The target is a bacterial nucleotidyltransferase domain-containing protein.

Target sequence: MARDQVPKSVKREVRKLIKALESEKIRVERVILFGSYAKGEQRRYSDIDVAIVSPDFTGIRFEDNRRLLKVKLLLNSRIETHPYTPEDFADSPFVRDEILEYGIEIV

Starting binder sequence: SKEIERELERYRVAVERKLKKIIADAKKRGDKKMEAFAREYLELAKLVMANKNLSAAEKLKHLINALADLKEMVRFAKMVRRGENPLNQ

Modelled complex:
Amino acid sequence: MARDQVPKSVKREVRKLIKALESEKIRVERVILFGSYAKGEQRRYSDIDVAIVSPDFTGIRFEDNRRLLKVKLLLNSRIETHPYTPEDFADSPFVRDEILEYGIEIV
Amino acid sequence: SKEIERELERYRVAVERKLKKIIADAKKRGDKKMEAFAREYLELAKLVMANKNLSAAEKLKHLINALADLKEMVRFAKMVRRGENPLNQ
Repeated sequence: MARDQVPKSVKREVRKLIKALESEKIRVERVILFGSYAKGEQRRYSDIDVAIVSPDFTGIRFEDNRRLLKVKLLLNSRIETHPYTPEDFADSPFVRDEILEYGIEIV
Repeated sequence: SKEIERELERYRVAVERKLKKIIADAKKRGDKKMEAFAREYLELAKLVMANKNLSAAEKLKHLINALADLKEMVRFAKMVRRGENPLNQ
């Protein structure tokens, strides 16, 4: 899916999320939109799936998800976040087959 | 809907109960880091419920995810205490 087909409102929300993560000392290396929005298959109320790659994530899902939830609540964000360390991102079949195959890099 | 509200209350109670048990068990072990983590997570759960800009369905999604994360946290902590590496399934 071409990048120019991503709604401007989605790009804006992702950029707000990135700024908030950086202010919480989570360095953002990559952000990739995937799932229905990346494929142009979204419905009303479809999740906005975003992979976030950061060396500051621990790779322990409940710890990384807790920090993300805090940020999402502060922003009132409806983005469905998927945290990855750079190492986990490089080694994941889901990343290879879904995120990198169909995803749209925002950062 | 009334059914989503009923499920939301059920998950709110479940998450709160799980966190209180984690806190109590951590206190018994003298695990101050786990106790502090669980108390912070309890405050986050309260913030979810108090957020006026979230629908009941959005709150419910957060609490379902929270409960799953808490179950993973307990399993992880038990494996580490036994000298196991939970990342090497």

All structures and binding effects described here are predicted rather than measured, and may be mistaken.

## Variant 1: positions 66 and 73

For Ala66 to Phe with Met73 to Trp, the model indicates impaired binding relative to the starting design, which serves as the reference. Both sites lie on binder helix 3. Phe66 reaches target Leu69, and Trp73 rests on target Phe62 as methionine did. Binder Asn53 gains a hydrogen bond to target Asn76, but binder Asp69 loses one to target Asn65, which may outweigh the gains. The reference is unchanged.

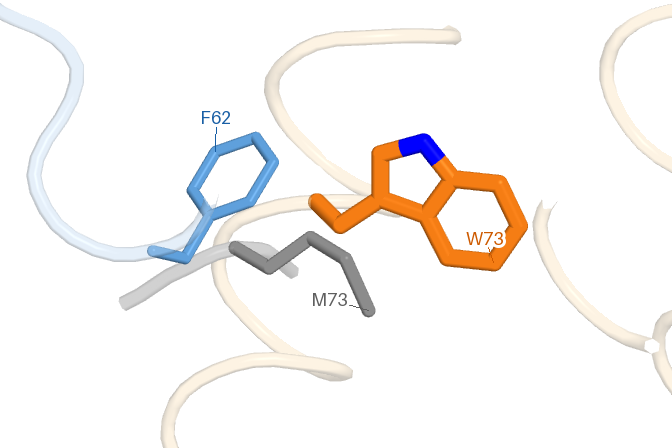
Met73 to Trp beside target Phe62, with the old side chain in gray, the new in orange and target residues in blue. These views use one predicted model apiece and draw its polar contacts as dashes; some don't hold up in repeat predictions, and the text doesn't count them.

## Variant 2: positions 68 and 73

Scoring Ala68 to Asp with Met73 to Trp suggests much poorer binding, and no reliable bound arrangement emerges. Binder Ala68 has no stable target contact, whereas Met73 lies against target Phe62. Aspartate favors helices less than alanine does and could unsettle helix 3, though its effect is not isolated. Neither substitution is kept.

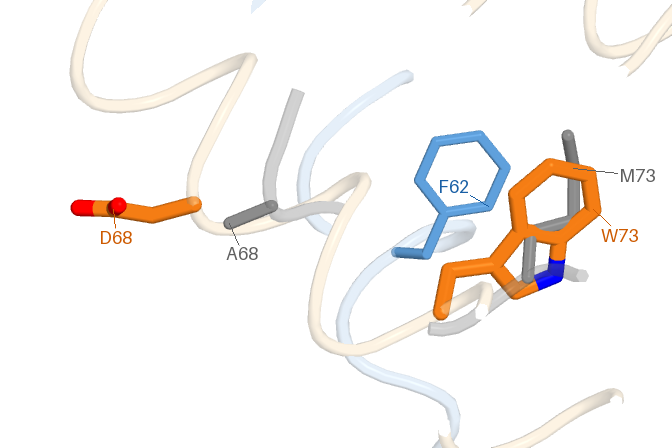
Met73 to Trp and Ala68 to Asp, shown with target Phe62.

## Variant 3: positions 61 and 62

After Lys61 to Gln and His62 to Tyr, the predicted affinity is far lower, and the binder cannot be placed with confidence. In the reference, binder Lys61 forms salt bridges with target Asp47 and Glu80, while His62 contacts target Leu69. Neutral glutamine cannot reproduce that charge pairing, a plausible cause, although the larger tyrosine may also contribute. The variant is discarded.

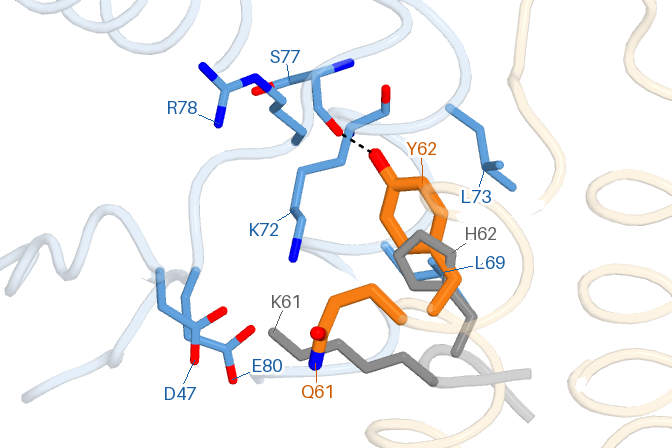
His62 to Tyr and Lys61 to Gln near target Asp47, Leu69 and Glu80.

## Variant 4: positions 41, 47, 62 and 66

With Tyr41 to Ser, Leu47 to Glu, His62 to Leu and Ala66 to Phe, the model indicates improved binding. On binder helix 2, Ser41 contacts target Phe62 where tyrosine met Arg66, and position 47 still only grazes target Leu73. On helix 3, Leu62 offers target Leu69 a fully nonpolar partner, and Phe66 spans target Phe62 and Leu69.

Elsewhere, binder Glu58 gains a salt bridge to target Arg78, Asn53 a hydrogen bond to target Asn76, and Phe37 a contact with target Glu63, while binder Phe76 leaves target Phe62. Better burial of the hydrophobic patch is a reasonable explanation, but no single substitution can be credited, and Phe66 was also present in variant 1. All four enter the new reference.

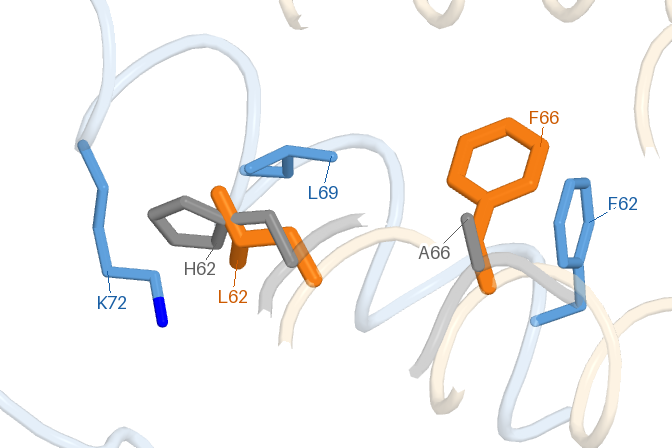
His62 to Leu and Ala66 to Phe with target Phe62, Leu69 and Lys72.

## Variant 5: positions 41, 44, 47 and 69

Scoring Ser41 to Asp, Leu44 to Lys, Glu47 to Asp and Asp69 to Asn suggests much weaker binding, without a dependable pose. Binder Leu44 ordinarily lies against target Arg66, Leu69 and Lys70, where lysine would face like charges. Asp41 would bring a charge beside target Phe62, and Asn69 removes one near target Arg61. Any of these could matter, and the reference stands.

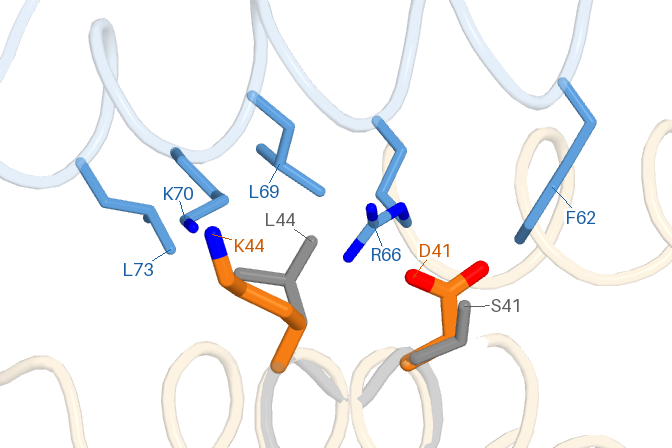
Leu44 to Lys and Ser41 to Asp, overlaid on the reference pose near target Phe62, Arg66, Leu69 and Lys70.

## Variant 6: positions 53 and 65

After Asn53 to Gln and Asn65 to His, the predicted affinity is about the same. In the binder loop, Gln53 preserves the amide group and its hydrogen bond to target Asn76. Binder His65, like the asparagine before it, only brushes target Glu80. New contacts from binder Val48 to target Leu69 and from binder Asn51 to target Asn76 bring no evident advantage, so the reference is retained.

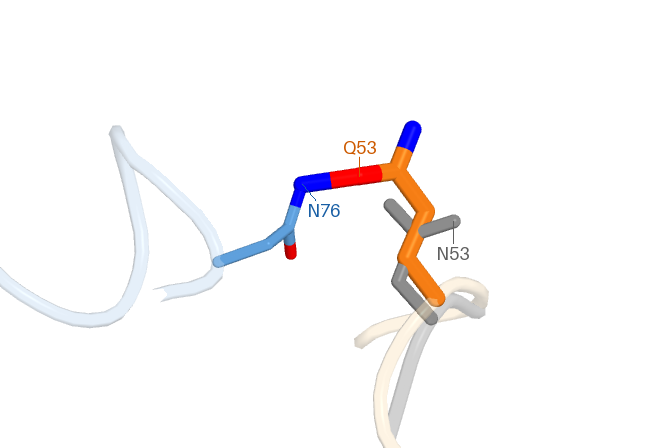
Asn53 to Gln beside target Asn76.

## Variant 7: positions 7 and 46

For Glu7 to Ile with Lys46 to Tyr, the model indicates stronger binding. Neither site, on binder helices 1 and 2 respectively, has a persistent target contact before or after. Binder Ser41 gains a hydrogen bond to target Arg66 and Met73 reaches target Ile60, while Val48 loses its contact with target Leu73 and Asn53 its hydrogen bond to target Asn76. These shifts do not clearly explain the result, and the effect may be indirect. Both substitutions pass into the reference.

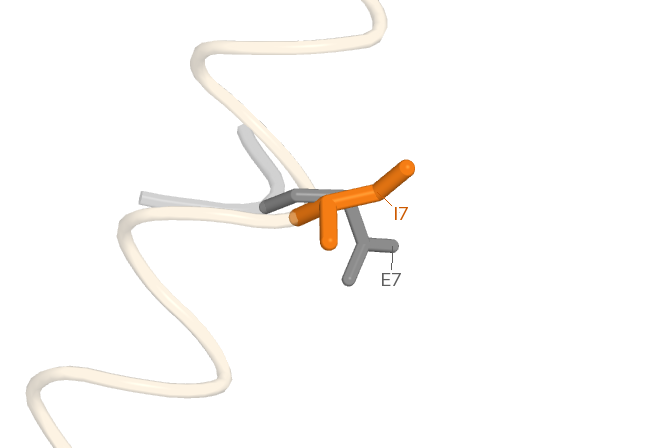
Glu7 to Ile, with no target residue near enough to be drawn.

## Variant 8: positions 37, 40, 66 and 70

Scoring Phe37 to His, Glu40 to Leu, Phe66 to Trp and Leu70 to Ile suggests far poorer binding, and the placement of the binder becomes uncertain. In the reference, binder Phe37, Phe66 and Leu70 all contact target Phe62, and Glu40 pairs with target Arg66. The variant removes that acidic partner while reshaping the nonpolar cluster, so the cause cannot be narrowed to one site. It is not pursued.

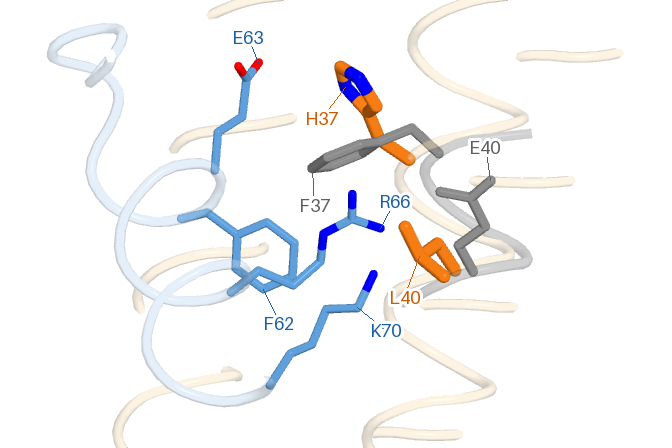
Phe37 to His and Glu40 to Leu, overlaid on the reference pose with target Phe62, Glu63, Arg66 and Lys70.

## Variant 9: positions 73 and 76

After Met73 to Trp and Phe76 to Leu, the predicted affinity is higher. Binder Trp73 gives up methionine's contact with target Ile60 but stays on target Phe62 and adds a hydrogen bond to target Glu63. The indole suits this boundary, offering both an aromatic face and a donor nitrogen. Binder Leu76 lightly touches target Ile60, where phenylalanine had no stable contact. Since Trp73 also appears in variants 1 and 2, any benefit probably depends on its surroundings. This pair is carried into the reference.

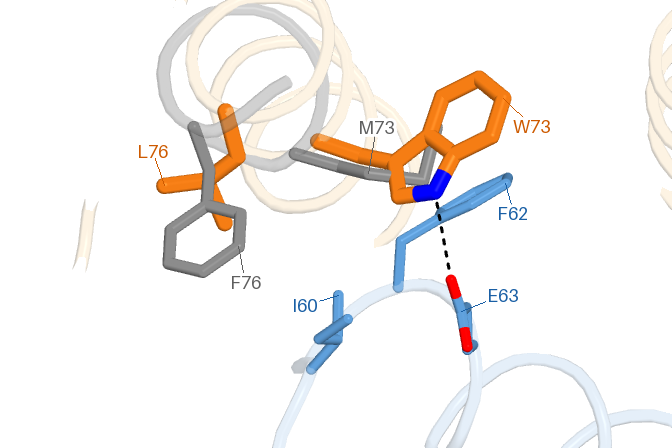
Met73 to Trp and Phe76 to Leu with target Ile60, Phe62 and Glu63.

## Variant 10: positions 61 and 73

With Lys61 to Glu and Trp73 to Lys, the model indicates severely impaired binding and finds no convincing pose. Binder Glu61 would confront target Asp47 and Glu80 with a like charge in place of the salt bridges, and Lys73 has no ring to lay on target Phe62. The result echoes variant 3, which also removes Lys61. The reference remains.

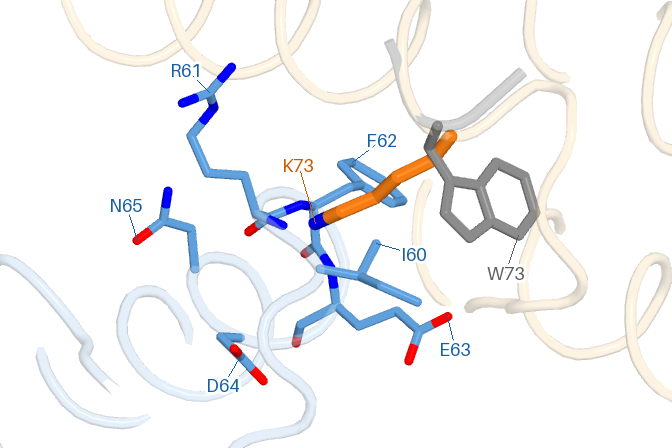
Trp73 to Lys, overlaid on the reference pose near target Ile60, Phe62 and Glu63.

## Variant 11: positions 51 and 73

Scoring Asn51 to Tyr with Trp73 to Lys suggests much poorer binding, again without a trustworthy complex. Binder Asn51, in the loop, makes only marginal contact with target Leu73, whereas Trp73 engages target Phe62 and Glu63. Lys73 is shared with variant 10, making it the likelier cause, though it is never tested alone. Both substitutions are set aside.

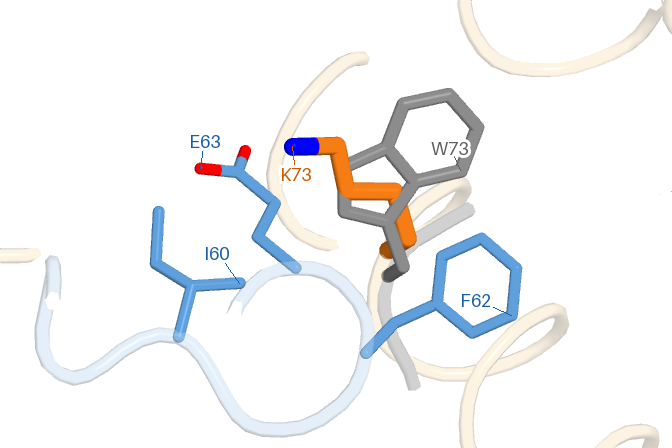
Trp73 to Lys, superimposed on the reference pose beside target Ile60, Phe62 and Glu63.

## Variant 12: positions 37 and 41

After Phe37 to Ile and Ser41 to Thr, the predicted affinity is lower. Binder Ile37 keeps target Phe62 and Arg66 but no longer reaches Glu63, and Thr41 stays on target Phe62. Binder Leu44 also loses contact with target Arg66, and binder Phe66 with target Phe62. The two β-branched side chains may fit less well and loosen neighboring packing. The reference does not change.

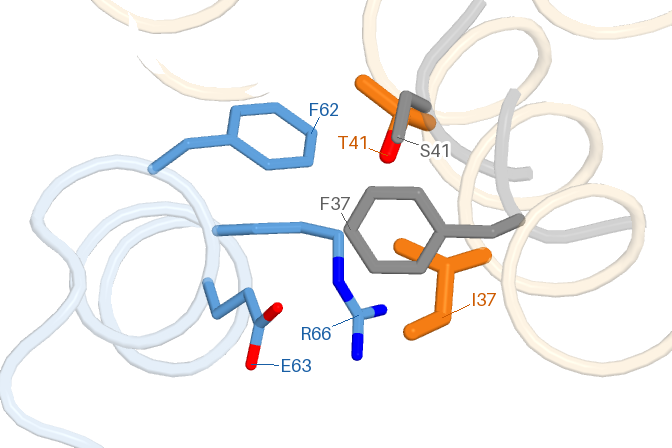
Phe37 to Ile and Ser41 to Thr with target Phe62, Glu63 and Arg66.

## Variant 13: positions 53 and 70

For Asn53 to Thr with Leu70 to Tyr, the model indicates greatly impaired binding in a different pose. Binder position 53 loses its contact with target Asn76, and Tyr70 meets target His82 where leucine met Phe62. Tyrosine may be too large for the original site, although the shorter reach of threonine could also matter. Neither is adopted.

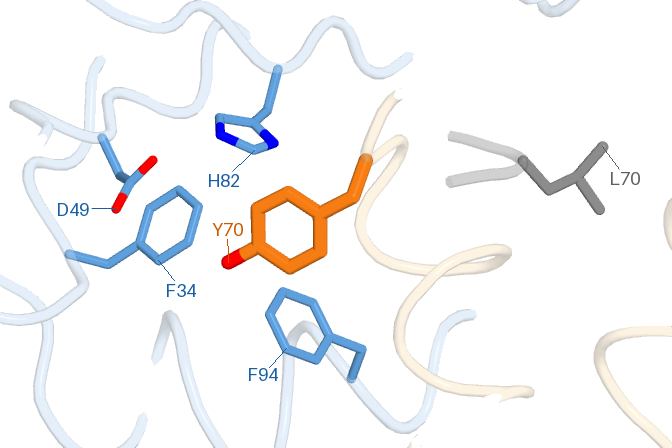
Leu70 to Tyr, with the old binder overlaid on the new pose near target Phe34, Asp49, His82 and Phe94.

## Variant 14: positions 41 and 44

Scoring Ser41 to Val with Leu44 to Arg suggests far weaker binding, with no well-defined pose. Binder Leu44 covers target Leu69 between Arg66 and Lys70, so arginine would replace nonpolar packing with likely repulsion, much as lysine would in variant 5. Both variants also replace binder Ser41, beside target Phe62, leaving the two sites unresolved. The reference is kept.

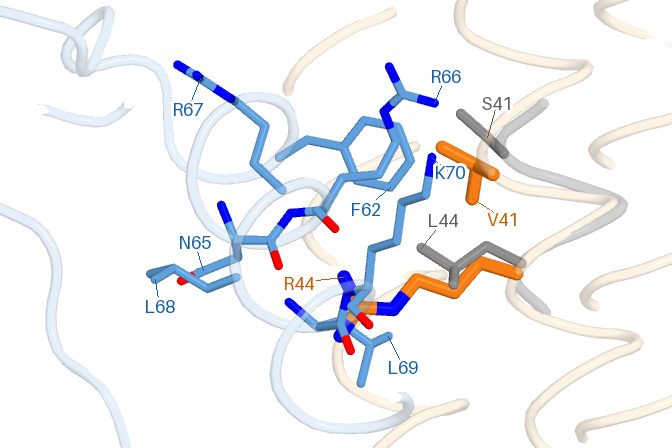
Leu44 to Arg and Ser41 to Val, overlaid on the reference pose with target Phe62, Arg66, Leu69 and Lys70.

## Variant 15: positions 62 and 72

After Leu62 to Pro and Glu72 to Arg, the predicted affinity is much lower, and the binder sits differently. Pro62 contacts target Leu73 where leucine met Leu69, and proline may distort helix 3 because it lacks a backbone amide hydrogen. Binder Glu72 lay just within reach of target Arg61, whereas Arg72 ends up near the like charge of target Arg78. The variant is dropped.

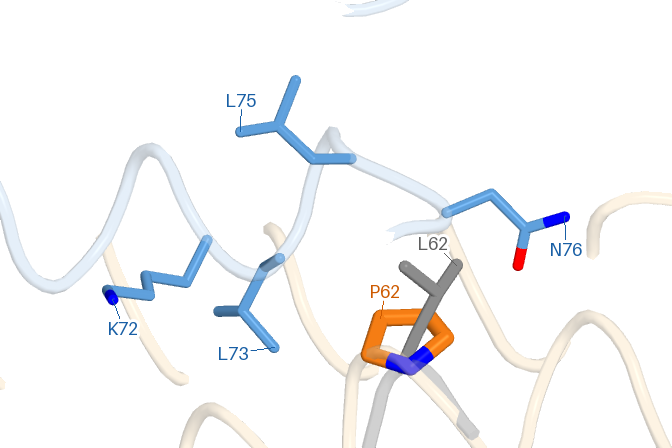
Leu62 to Pro, with the old binder overlaid on the new pose near target Lys72, Leu73 and Asn76.

## Variant 16: positions 41, 48, 54 and 69

With Ser41 to His, Val48 to Ala, Leu54 to Ala and Asp69 to Asn, the model indicates greatly impaired binding and cannot settle on a pose. The alanines strip nonpolar surface from binder Val48, which contacts target Leu69 and Leu73, and from Leu54, which skims target Leu73. His41 adds bulk beside target Phe62, and Asn69 neutralizes a side chain that hydrogen-bonds to target Asn65. These effects cannot be separated, and none of the substitutions is kept.

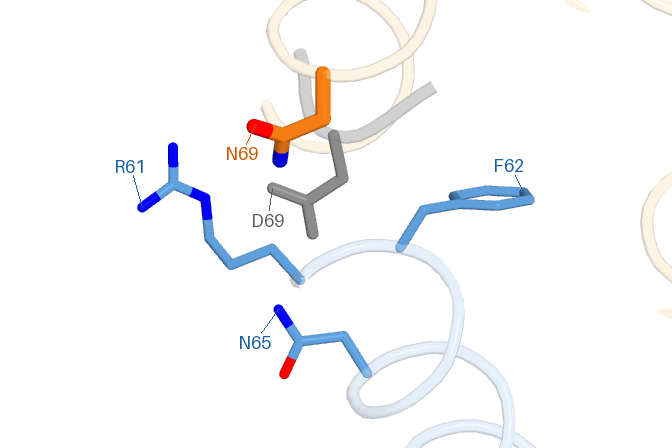
Asp69 to Asn, overlaid on the reference pose with target Arg61, Phe62 and Asn65.

## Variant 17: positions 47 and 76

Scoring Glu47 to Met with Leu76 to Ile suggests essentially unchanged binding. Binder Met47 makes fuller contact with target Leu73 than glutamate does, Ile76 remains at the fringe of target Ile60, and Trp73 gains packing against target Glu63. The two substituted sites appear peripheral enough that these small differences count for little. The reference stays in place.

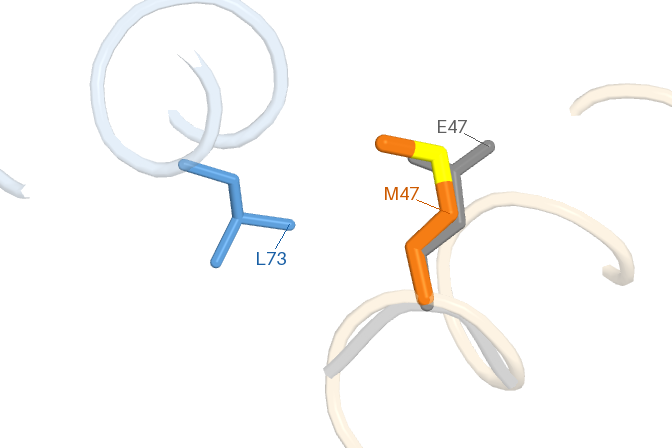
Glu47 to Met beside target Leu73.

## Variant 18: positions 47 and 69

After Glu47 to Lys and Asp69 to Ser, the predicted affinity is lower. Binder Lys47 remains only loosely associated with target Leu73. Ser69 still contacts target Arg61 and Phe62 but loses the hydrogen bond to target Asn65, which also disappears in variant 1. That loss may explain the decline, although the charge reversal at position 47 could contribute. Hydrogen bonds gained from binder Asn53 to target Asn76 and from binder Asn65 to target Glu80 apparently do not compensate, and the variant is not adopted.

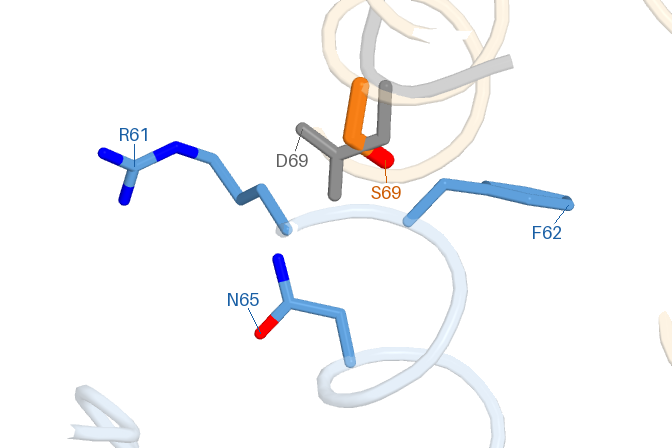
Asp69 to Ser with target Arg61, Phe62 and Asn65.

## What the predictions favor

The best design overall is variant 9, which accumulates Glu7 to Ile, Tyr41 to Ser, Lys46 to Tyr, Leu47 to Glu, His62 to Leu, Ala66 to Phe, Met73 to Trp and Phe76 to Leu. It is predicted to bind far better than the starting design, through a confidently modelled interface.

Final binder sequence: SKEIERILERYRVAVERKLKKIIADAKKRGDKKMEAFARESLELAYEVMANKNLSAAEKLKLLINFLADLKEWVRLAKMVRRGENPLNQ

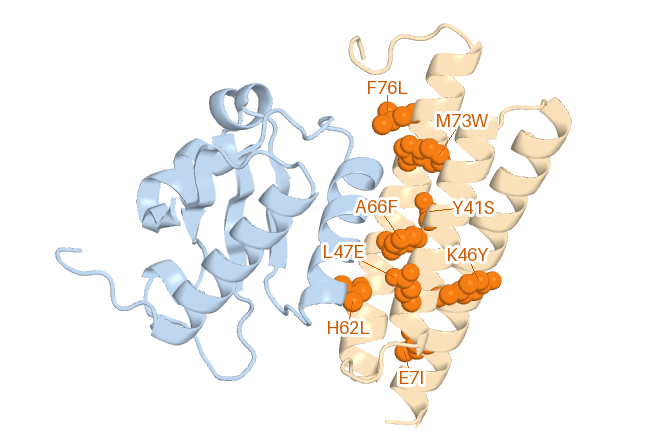
The final complex, with the target in pale blue, the binder in pale orange and side chains that differ from the start as orange spheres.

The predictions favor close nonpolar packing around target Phe62 and Leu69, supplied by binder helices 2 and 3. Binder Phe37, Phe66, Leu70 and Trp73 surround target Phe62 together with the small Ser41, and Trp73 also donates a hydrogen bond to target Glu63. Binder Leu44, Val48, Leu62 and Phe66 cover target Leu69.

Around this core, the favored side chains complement the target's polar groups: acidic residues at binder positions 40 and 58 for target Arg66 and Arg78, lysine at 61 for target Asp47 and Glu80, and aspartate at 69 for target Asn65. An amide at binder position 53 suits target Asn76, while positions 47, 65 and 76 appear more permissive.

Because substitutions are always combined, the cautions are inferences. The predictions disfavor positive charge at binder positions 44 and 73, removal of Lys61 or Asp69, replacement of Phe37 or Ser41 by the alternatives examined, tyrosine at 70, and proline within helix 3.